# Fitting a nanobody to dihydrofolate reductase

How do you fit a protein against a surface that is oily in some places and charged right next door? Hydrophobic side chains gain from being covered, while charged ones give up their water reluctantly unless offered a partner. That was the problem at this site on dihydrofolate reductase from Methylophaga.

Here is the target: MLSIIVAMDESGLIGRDNDLPWHLSADLQFFRKTTMGKPLIMGRHTHESIGRALPGRRNIVISHQSDYQPATGCELATSVDAALAMCEGGEEIMLMGGASLYAQCLSLADKLYLTRVKATLEGDTWFPAINWENWQRQSQQCHPADERNAYPYCFEVYQRVNSAQQ

And here is the starting nanobody: EVQLVESGGGLVQPGGSLRLSCAASGFSLSMYDTAWYRQAPGKGRELVAGIIGYSRTKYADSVKGRFTISRDNAKNTLYLQMNSLRPEDTAVYYCAAALIWERVEEDDYDYWGQGTLVTVSS

Here is the predicted structure of the unmutated complex.
């Protein structure tokens, strides 16, 4: 099954100049905990910004260039479909971005791990529009701002509404 | 490959100024917490200044008001502006970086440069 993990502000903002527009220590810990031990899919630009394999997770980098060489410990897939085919049945596959992959994969995803940052900030990159009729919220945990988290935030989990009629 | 390279060290008189640079390659500094450390002869390595996340800065008490840390994400370079230098600032200065998603402790850095020597002497 394919899951998306993403943090966004109230306008759907996810980035600014290849940067996160906020620093939320709790969100970084949530990302690590939620993805640990699971296959992790990312775009080439996201991978290059990180510069290495994320430990404890299978790292799959998507690039249309079949001769692209990702960092040691990472695997290459030339498409989303190829990346999904590389994974065992029954695994939860985690997509961490960037924006192009979010746009490609939103219709394919079964689950959303969404961090809502309670702010409206300036930036240049947004998550694609979500049709909320297709999603049911399974959980929500909200927290105030504190010394290590500049804005209030909520961790939310959504499941795609039953596709058995399709 | 991940690499940090410091430059800008040298000999300067007390009261003088220097600007240190740390050029990063193989990754984007925007995904990393970054810091300057220093080590004087015969002493342990100590934090001088750090950038945590997007813009939060931290300074050792001994350098507050004299040193300014900054980062230029477009040039992928970390800077340390050192003003009103004193003989006790003499040390090798190191650039350090830690990936924000894997950071557990504030003083736990993954990557270190080779260092640049700053000597403050008349």
């Amino acid at each position: 099954m394919l899951s998306i993990i993403v943090a966004m502000d109230e306008s759907g903002l996810i980035g600014r100049d290849n940067d996160l527009p906020w620093h939320l220590s709790a969100d970084l810990q949530f990302f690590r905990k939620t993805t640990m031990g699971k296959p992790l899919i990312m775009g080439r630009h996201t991978h290059e910004s990180i510069g290495r394999a994320l430990p404890g997770r299978r790292n799959i980098v998507i690039s249309h260039q079949s001769d692209y060489q990702p960092a040691t410990g990472c695997e290459l897939a030339t498409s989303v479909d190829a990346a999904l085919a590389m994974c065992e049945g029954g695994e939860e596959i985690m997509l961490m971005g960037g924006a192009s992959l979010y746009a490609q994969c939103l219709s394919l995803a079964d689950k959303l791990y969404l961090t809502r940052v309670k702010a409206t900030l300036e930036g240049d990159t947004w998550f694609p529009a979500i049709n909320w009729e297709n999603w049911q919220r399974q959980s929500q945990q909200c927290h105030p701002a504190d010394e290590r988290n500049a804005y209030p935030y909520c961790f939310e989990v959504y499941q795609r509404v039953n596709s058995a009629q399709q | 490959e991940v690499q940090l390279v410091e430059s800008g060290g040298g000999l300067v008189q007390p009261g003088g100024s220097l600007r240190l640079s740390c050029a990063a390659s193989g990754f984007s500094l925007s995904m990393y917490d970054t810091a300057w450390y220093r080590q004087a002869p015969g002493k342990g390595r100590e934090l001088v200044a750090g950038i945590i996340g997007y813009s939060r800065t931290k300074y050792a008490d001994s350098v507050k008001g004299r040193f300014t840390i900054s980062r230029d994400n477009a040039k992928n370079t970390l800077y340390l502006q050192m003003n009103s230098l004193r003989p006790e600032d003499t040390a090798v200065y190191y650039c350090a970086a830690a990936l924000i998603w894997e950071r557990v402790e504030e003083d736990d850095y993954d990557y270190w440069g080779q260092g640049t020597l700053v000597t403050v002497s008349s």

Every structure here was computed, and every verdict on binding came from a prediction about the interface, with nothing measured. Residues are numbered sequentially along each chain, without an antibody scheme.

In the starting model, the nanobody's first binding loop, CDR1, lay along the target's Asp19, Ser49 and Ile50. CDR2 reached Asp19 and Glu147, while CDR3 covered Leu28, Phe31 and Ile50 and paired with Arg52 and Arg57. Each mutant was built from, and compared with, the best design so far, which we'll call the working design.

## CDR2 and CDR3 along the target's loops

We began with Ser55→Asp, Arg56→Leu and Arg103→Gly. Only Arg56 had a steady contact, a hydrogen bond to the backbone of target Glu147. This mutant was predicted to bind more weakly than the working design. It could not be placed reliably on the target, so the cause stayed open.

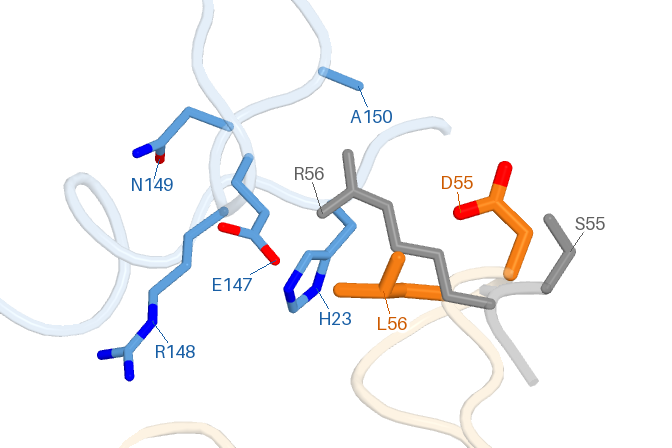
Arg56→Leu and Ser55→Asp near target His23, Glu147 and Arg148, with old side chains gray, new ones orange and target residues blue. Here and below, any dashes link polar atoms that lie close in one sampled model; a bond that most other predictions lack is treated as absent in the text.

Next, Arg56→Leu came with Leu99→Arg, replacing a leucine that rested against target Ile50 and Arg52. The predicted outcome was a steep decline in binding. No convincing arrangement emerged, but a positive charge beside Arg52 would plausibly have been repelled.

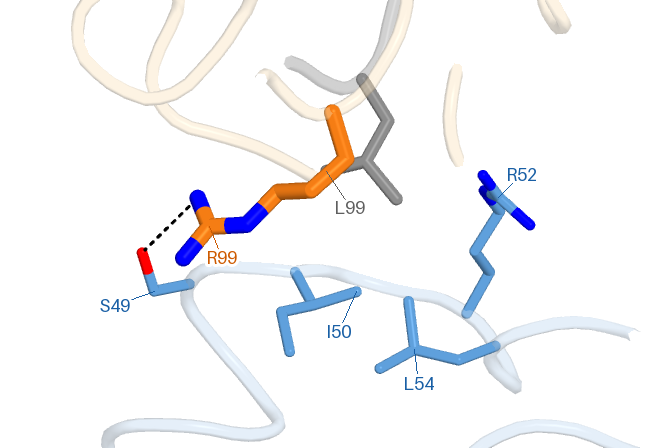
Leu99→Arg beside target Ile50, Arg52 and Leu54.

Met31→Ser and Glu102→Ala shortened two side chains. Met31 had leaned on target Ser49, while Glu102 touched Pro55 and formed a salt bridge with Arg57. Placed in the working design, the pair shifted predicted binding sharply downward. The geometry was uncertain, though alanine could not have kept that bridge.

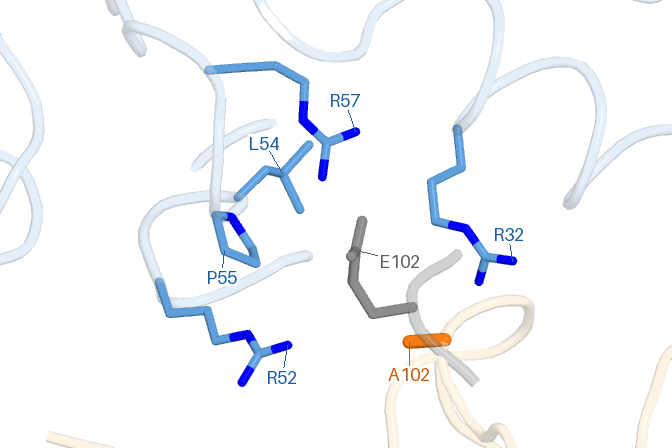
Glu102→Ala near target Pro55 and Arg57, with the mutant laid onto the earlier design's pose.

Gly53→Thr and Arg56→Asp changed a glycine grazing target His23 and the arginine bonded to Glu147. For this mutant, computed affinity held about steady, and the working design stayed. Thr53 settled against His23, which Asp56 brushed. Either the old hydrogen bond mattered little or the new packing compensated.

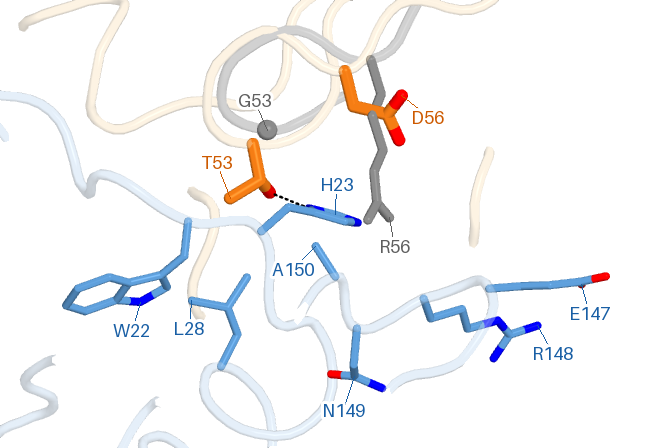
Arg56→Asp and Gly53→Thr near target His23, Glu147 and Arg148.

Glu102→Asp and Arg103→Gln altered the partner of target Arg57 and a neighbor without a lasting contact. This mutant was expected to bind far more weakly. It had no dependable placement; perhaps aspartate, one carbon shorter, fitted the site less well.

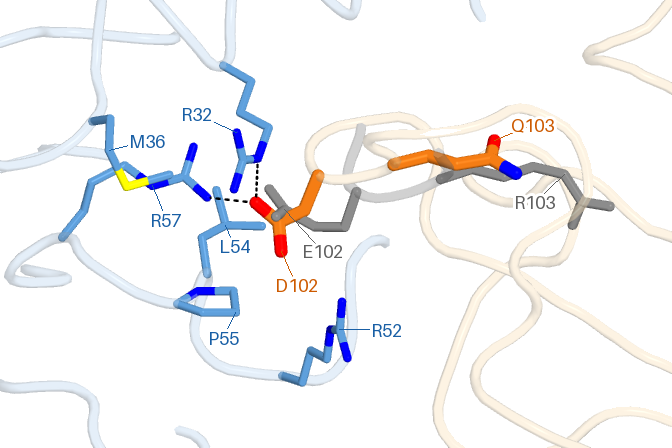
Glu102→Asp and Arg103→Gln near target Arg32, Pro55 and Arg57.

## Around the target's Asp19 and Ile50

Then came Tyr32→Trp and Tyr54→Glu. Tyr32 had hydrogen-bonded to the backbone of target Ile50, and Tyr54 lay against Asp19. The result was a large drop in modelled binding. The new contacts were unclear, but losing the Tyr32 hydroxyl or bringing an acid toward Asp19 could have hurt.

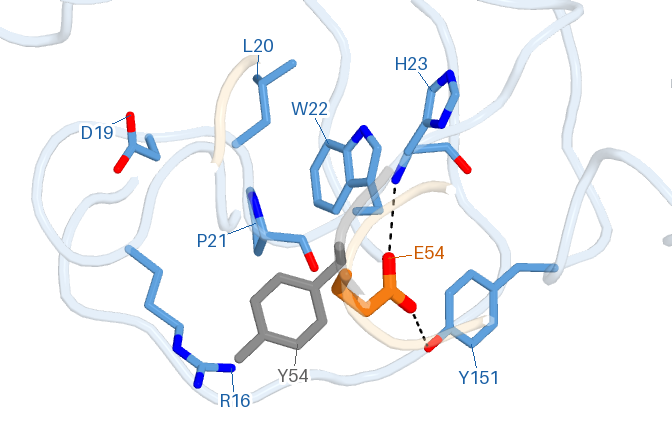
Tyr54→Glu near target Arg16, Asp19 and Trp22.

Ser30→Lys and Tyr32→Thr replaced residues hydrogen-bonded to target Asp19 and Ile50, respectively. Together they moved predicted binding far in the unfavorable direction, leaving no trustworthy pose. You might expect lysine to suit Asp19, but it may have been too long, or threonine too short to reach Ile50.

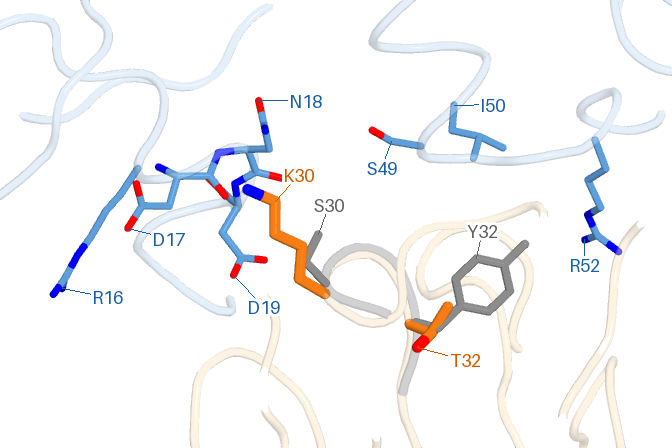
Ser30→Lys and Tyr32→Thr near target Asp19 and Ile50, with the mutant laid onto the earlier design's pose.

## The hydrophobic patch and its borders

Now consider Ile52→Glu, Trp101→Ile and Glu105→Asp. Trp101 had covered target Leu28, Phe31, Ile50 and Met96, Ile52 skimmed His23, and Glu105 had no regular partner. For this mutant, predicted affinity improved, and it became the working design.

Ile101 kept Leu28 and Phe31 and traded the other contacts for target Leu54, which binder Glu102 now touched too. Binder Ser30 lost its hydrogen bond to Asp19, and positions 52 and 105 stayed peripheral. A compact, branched side chain may have seated CDR3 better, though no mutant isolated that substitution.

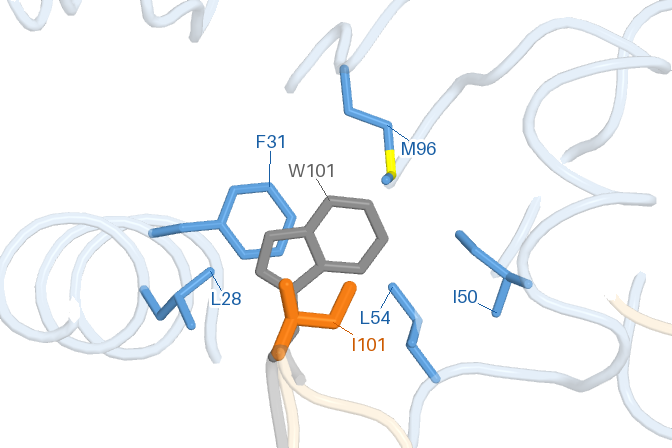
Trp101→Ile among target Leu28, Phe31, Ile50, Leu54 and Met96.

On that background came Phe27→Tyr and Glu102→Asp. Phe27 had lightly touched target Glu48 through Gly51, while Glu102 bridged Arg32 and Arg57 and lay against Leu54 and Pro55. This mutant was predicted to bind much more weakly. With its placement unresolved, either the added hydroxyl or the shorter acid could have been responsible.

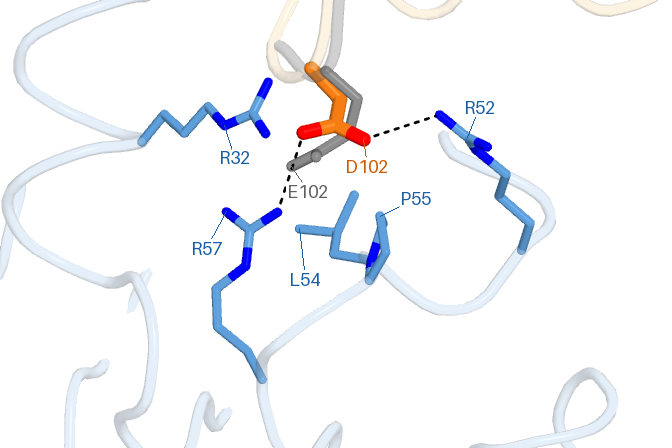
Glu102→Asp near target Arg32, Leu54 and Arg57.

Glu102→Asp was then paired with Glu52→Ile, restoring the original residue at the edge of target His23. The computed outcome was a decline in binding. Asp102 kept both salt bridges and Pro55 but lost Leu54, and binder Ile101 lost Leu28. Meanwhile, binder Gly53 gained a backbone hydrogen bond to His23, and Tyr54 met target Leu20. Since the charge pairs survived, glutamate's extra length may have mattered for packing, although the reversion could also have contributed.

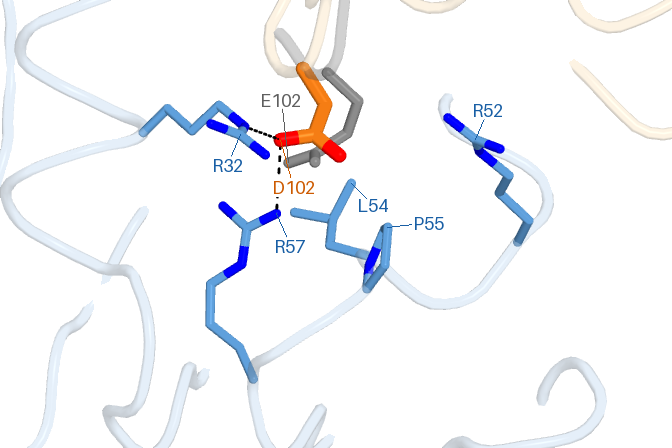
Glu102→Asp with target Arg32, Leu54, Pro55 and Arg57.

Phe27→Leu and Val104→Tyr changed two glancing contacts, with target Glu48 through Gly51 and with Arg32. In the working design, they pushed predicted binding steeply down. No clear pose remained, and such faint contacts did not explain the loss.

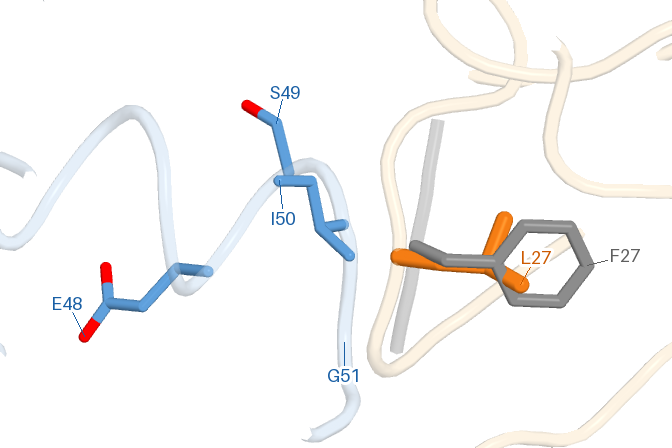
Phe27→Leu beside target Glu48, Ser49, Ile50 and Gly51.

Ser30→His, Tyr54→Leu and Leu99→Glu spanned all three loops. Ser30 had bonded to the backbone of target Asn18 and touched Asp19, Tyr54 skimmed the same loop, and Leu99 rested on Ile50. For this mutant, modelled affinity fell heavily. Lacking a reliable structure, we could only suspect crowding at position 30 or a charge against hydrophobic Ile50.

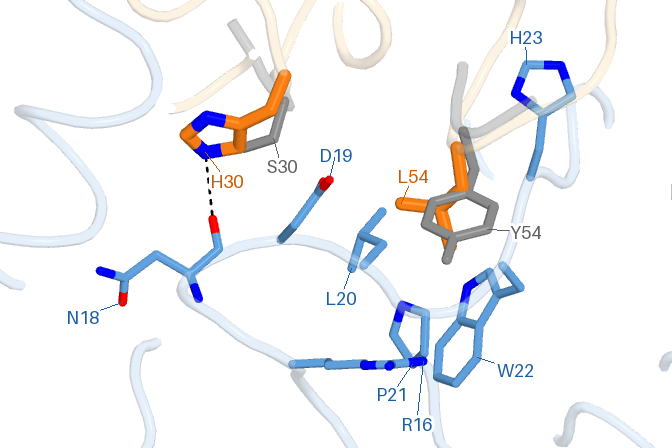
Tyr54→Leu and Ser30→His near target Asn18, Asp19 and Trp22.

Ile100→Arg and Asp110→Glu changed the binder's contact with target Leu28 and its salt bridge with Arg52. This mutant was expected to bind more strongly, and both substitutions were carried forward. The partners stayed the same, so the contacts offered no clear explanation. Arginine's hydrocarbon stem may have stood in for isoleucine, and glutamate may have reached Arg52 more comfortably.

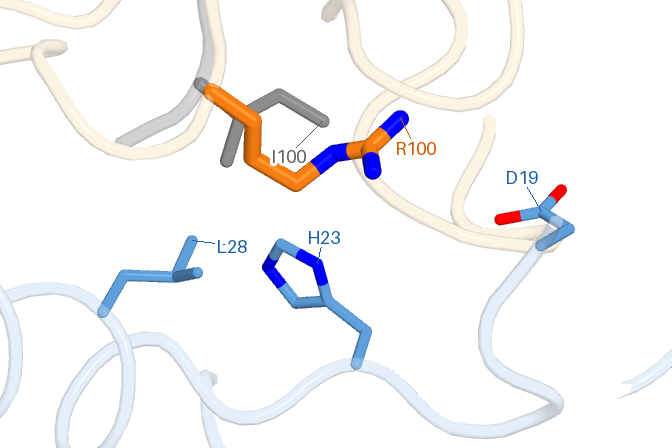
Ile100→Arg near target Asp19, His23 and Leu28.

Next were Phe27→Tyr, Ser30→Lys and Leu99→Tyr. Phe27 still grazed the stretch around target Ser49, Ser30 met Asn18 and Asp19, and Leu99 touched Ile50 and Arg52. The predicted result was a severe decline in binding, without a credible placement. All three side chains grew, so crowding was a reasonable guess.

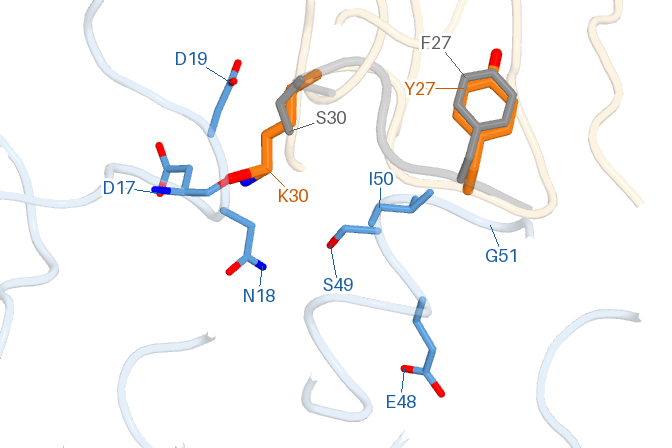
Ser30→Lys and Phe27→Tyr near target Asn18, Asp19 and Ser49.

## The rim near the target's His23 and Arg148

Tyr54→Gly and Arg56→Leu both changed CDR2. By now Tyr54 hydrogen-bonded to target Arg16 and lay on Pro21, while Arg56 sat near the like charge of Arg148. These substitutions left predicted binding about where it was, and the mutant was set aside. Gly54 only brushed target Asp19, Leu20 and Trp22, and Leu56 pressed against His23. Relief from repulsion may have offset the lost tyrosine contacts.

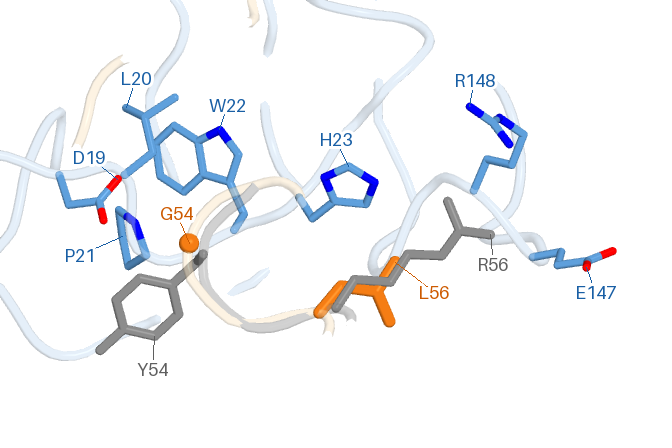
Tyr54→Gly and Arg56→Leu near target Pro21, His23 and Arg148.

Tyr54→Gly was also combined with Glu106→Gly, removing that same tyrosine and an acid paired with target Arg148. For this mutant, computed affinity improved, and it became the working design. Gly54 grazed His23, Gly106 had no steady partner, and binder Arg71 lost a salt bridge to target Asp19. Lost contacts could not explain a gain, though the glycines might have let the loops relax.

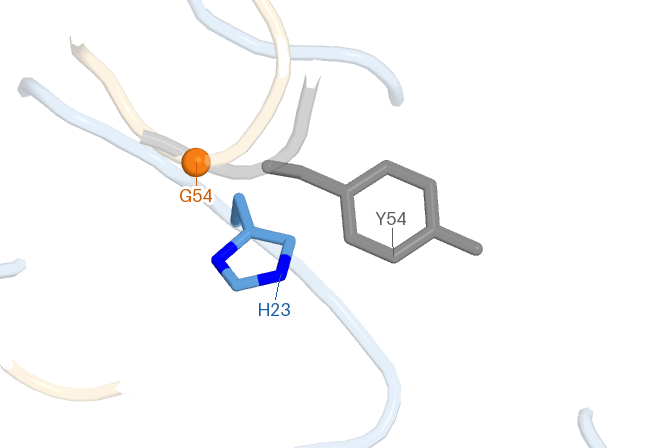
Tyr54→Gly near target His23, with the old binder laid onto the new pose.

## The interface as a whole

That mutant was the best overall: EVQLVESGGGLVQPGGSLRLSCAASGFSLSMYDTAWYRQAPGKGRELVAGIEGGSRTKYADSVKGRFTISRDNAKNTLYLQMNSLRPEDTAVYYCAAALRIERVDGDDYEYWGQGTLVTVSS

It carried Ile52→Glu, Tyr54→Gly, Ile100→Arg, Trp101→Ile, Glu105→Asp, Glu106→Gly and Asp110→Glu. Its predicted binding was far better than the starting design's, with moderate confidence in the modelled interface.

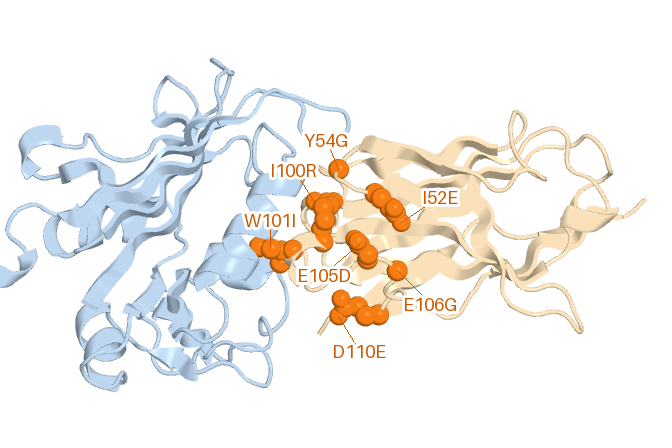
The final complex, with the target pale blue, the binder pale orange and side chains that differ from the start as orange spheres.

So what did this target want? In CDR3, the predictions favored hydrophobic packing flanked by acids. Leu99 lay on target Ile50, Arg100 on Leu28, and a compact Ile101 on Leu28 and Phe31. Glu102 paired with target Arg57 while reaching Leu54 and Pro55, and Glu110 paired with Arg52.

Elsewhere, they favored keeping the binder's Phe27, a small polar Ser30 beside target Asp19, Met31 against Ser49, and Tyr32 bonded to the backbone of Ile50. Binder Ser28 and Asn73 also supplied hydrogen bonds but were never varied, while positions 54 and 56 tolerated some change.

The predictions argued against shortening Glu102, putting charge or an aromatic ring at 99, enlarging Ser30, or replacing Phe27 or Tyr32. Those substitutions always came with others, so each warning rests on a recurring pattern rather than an isolated test.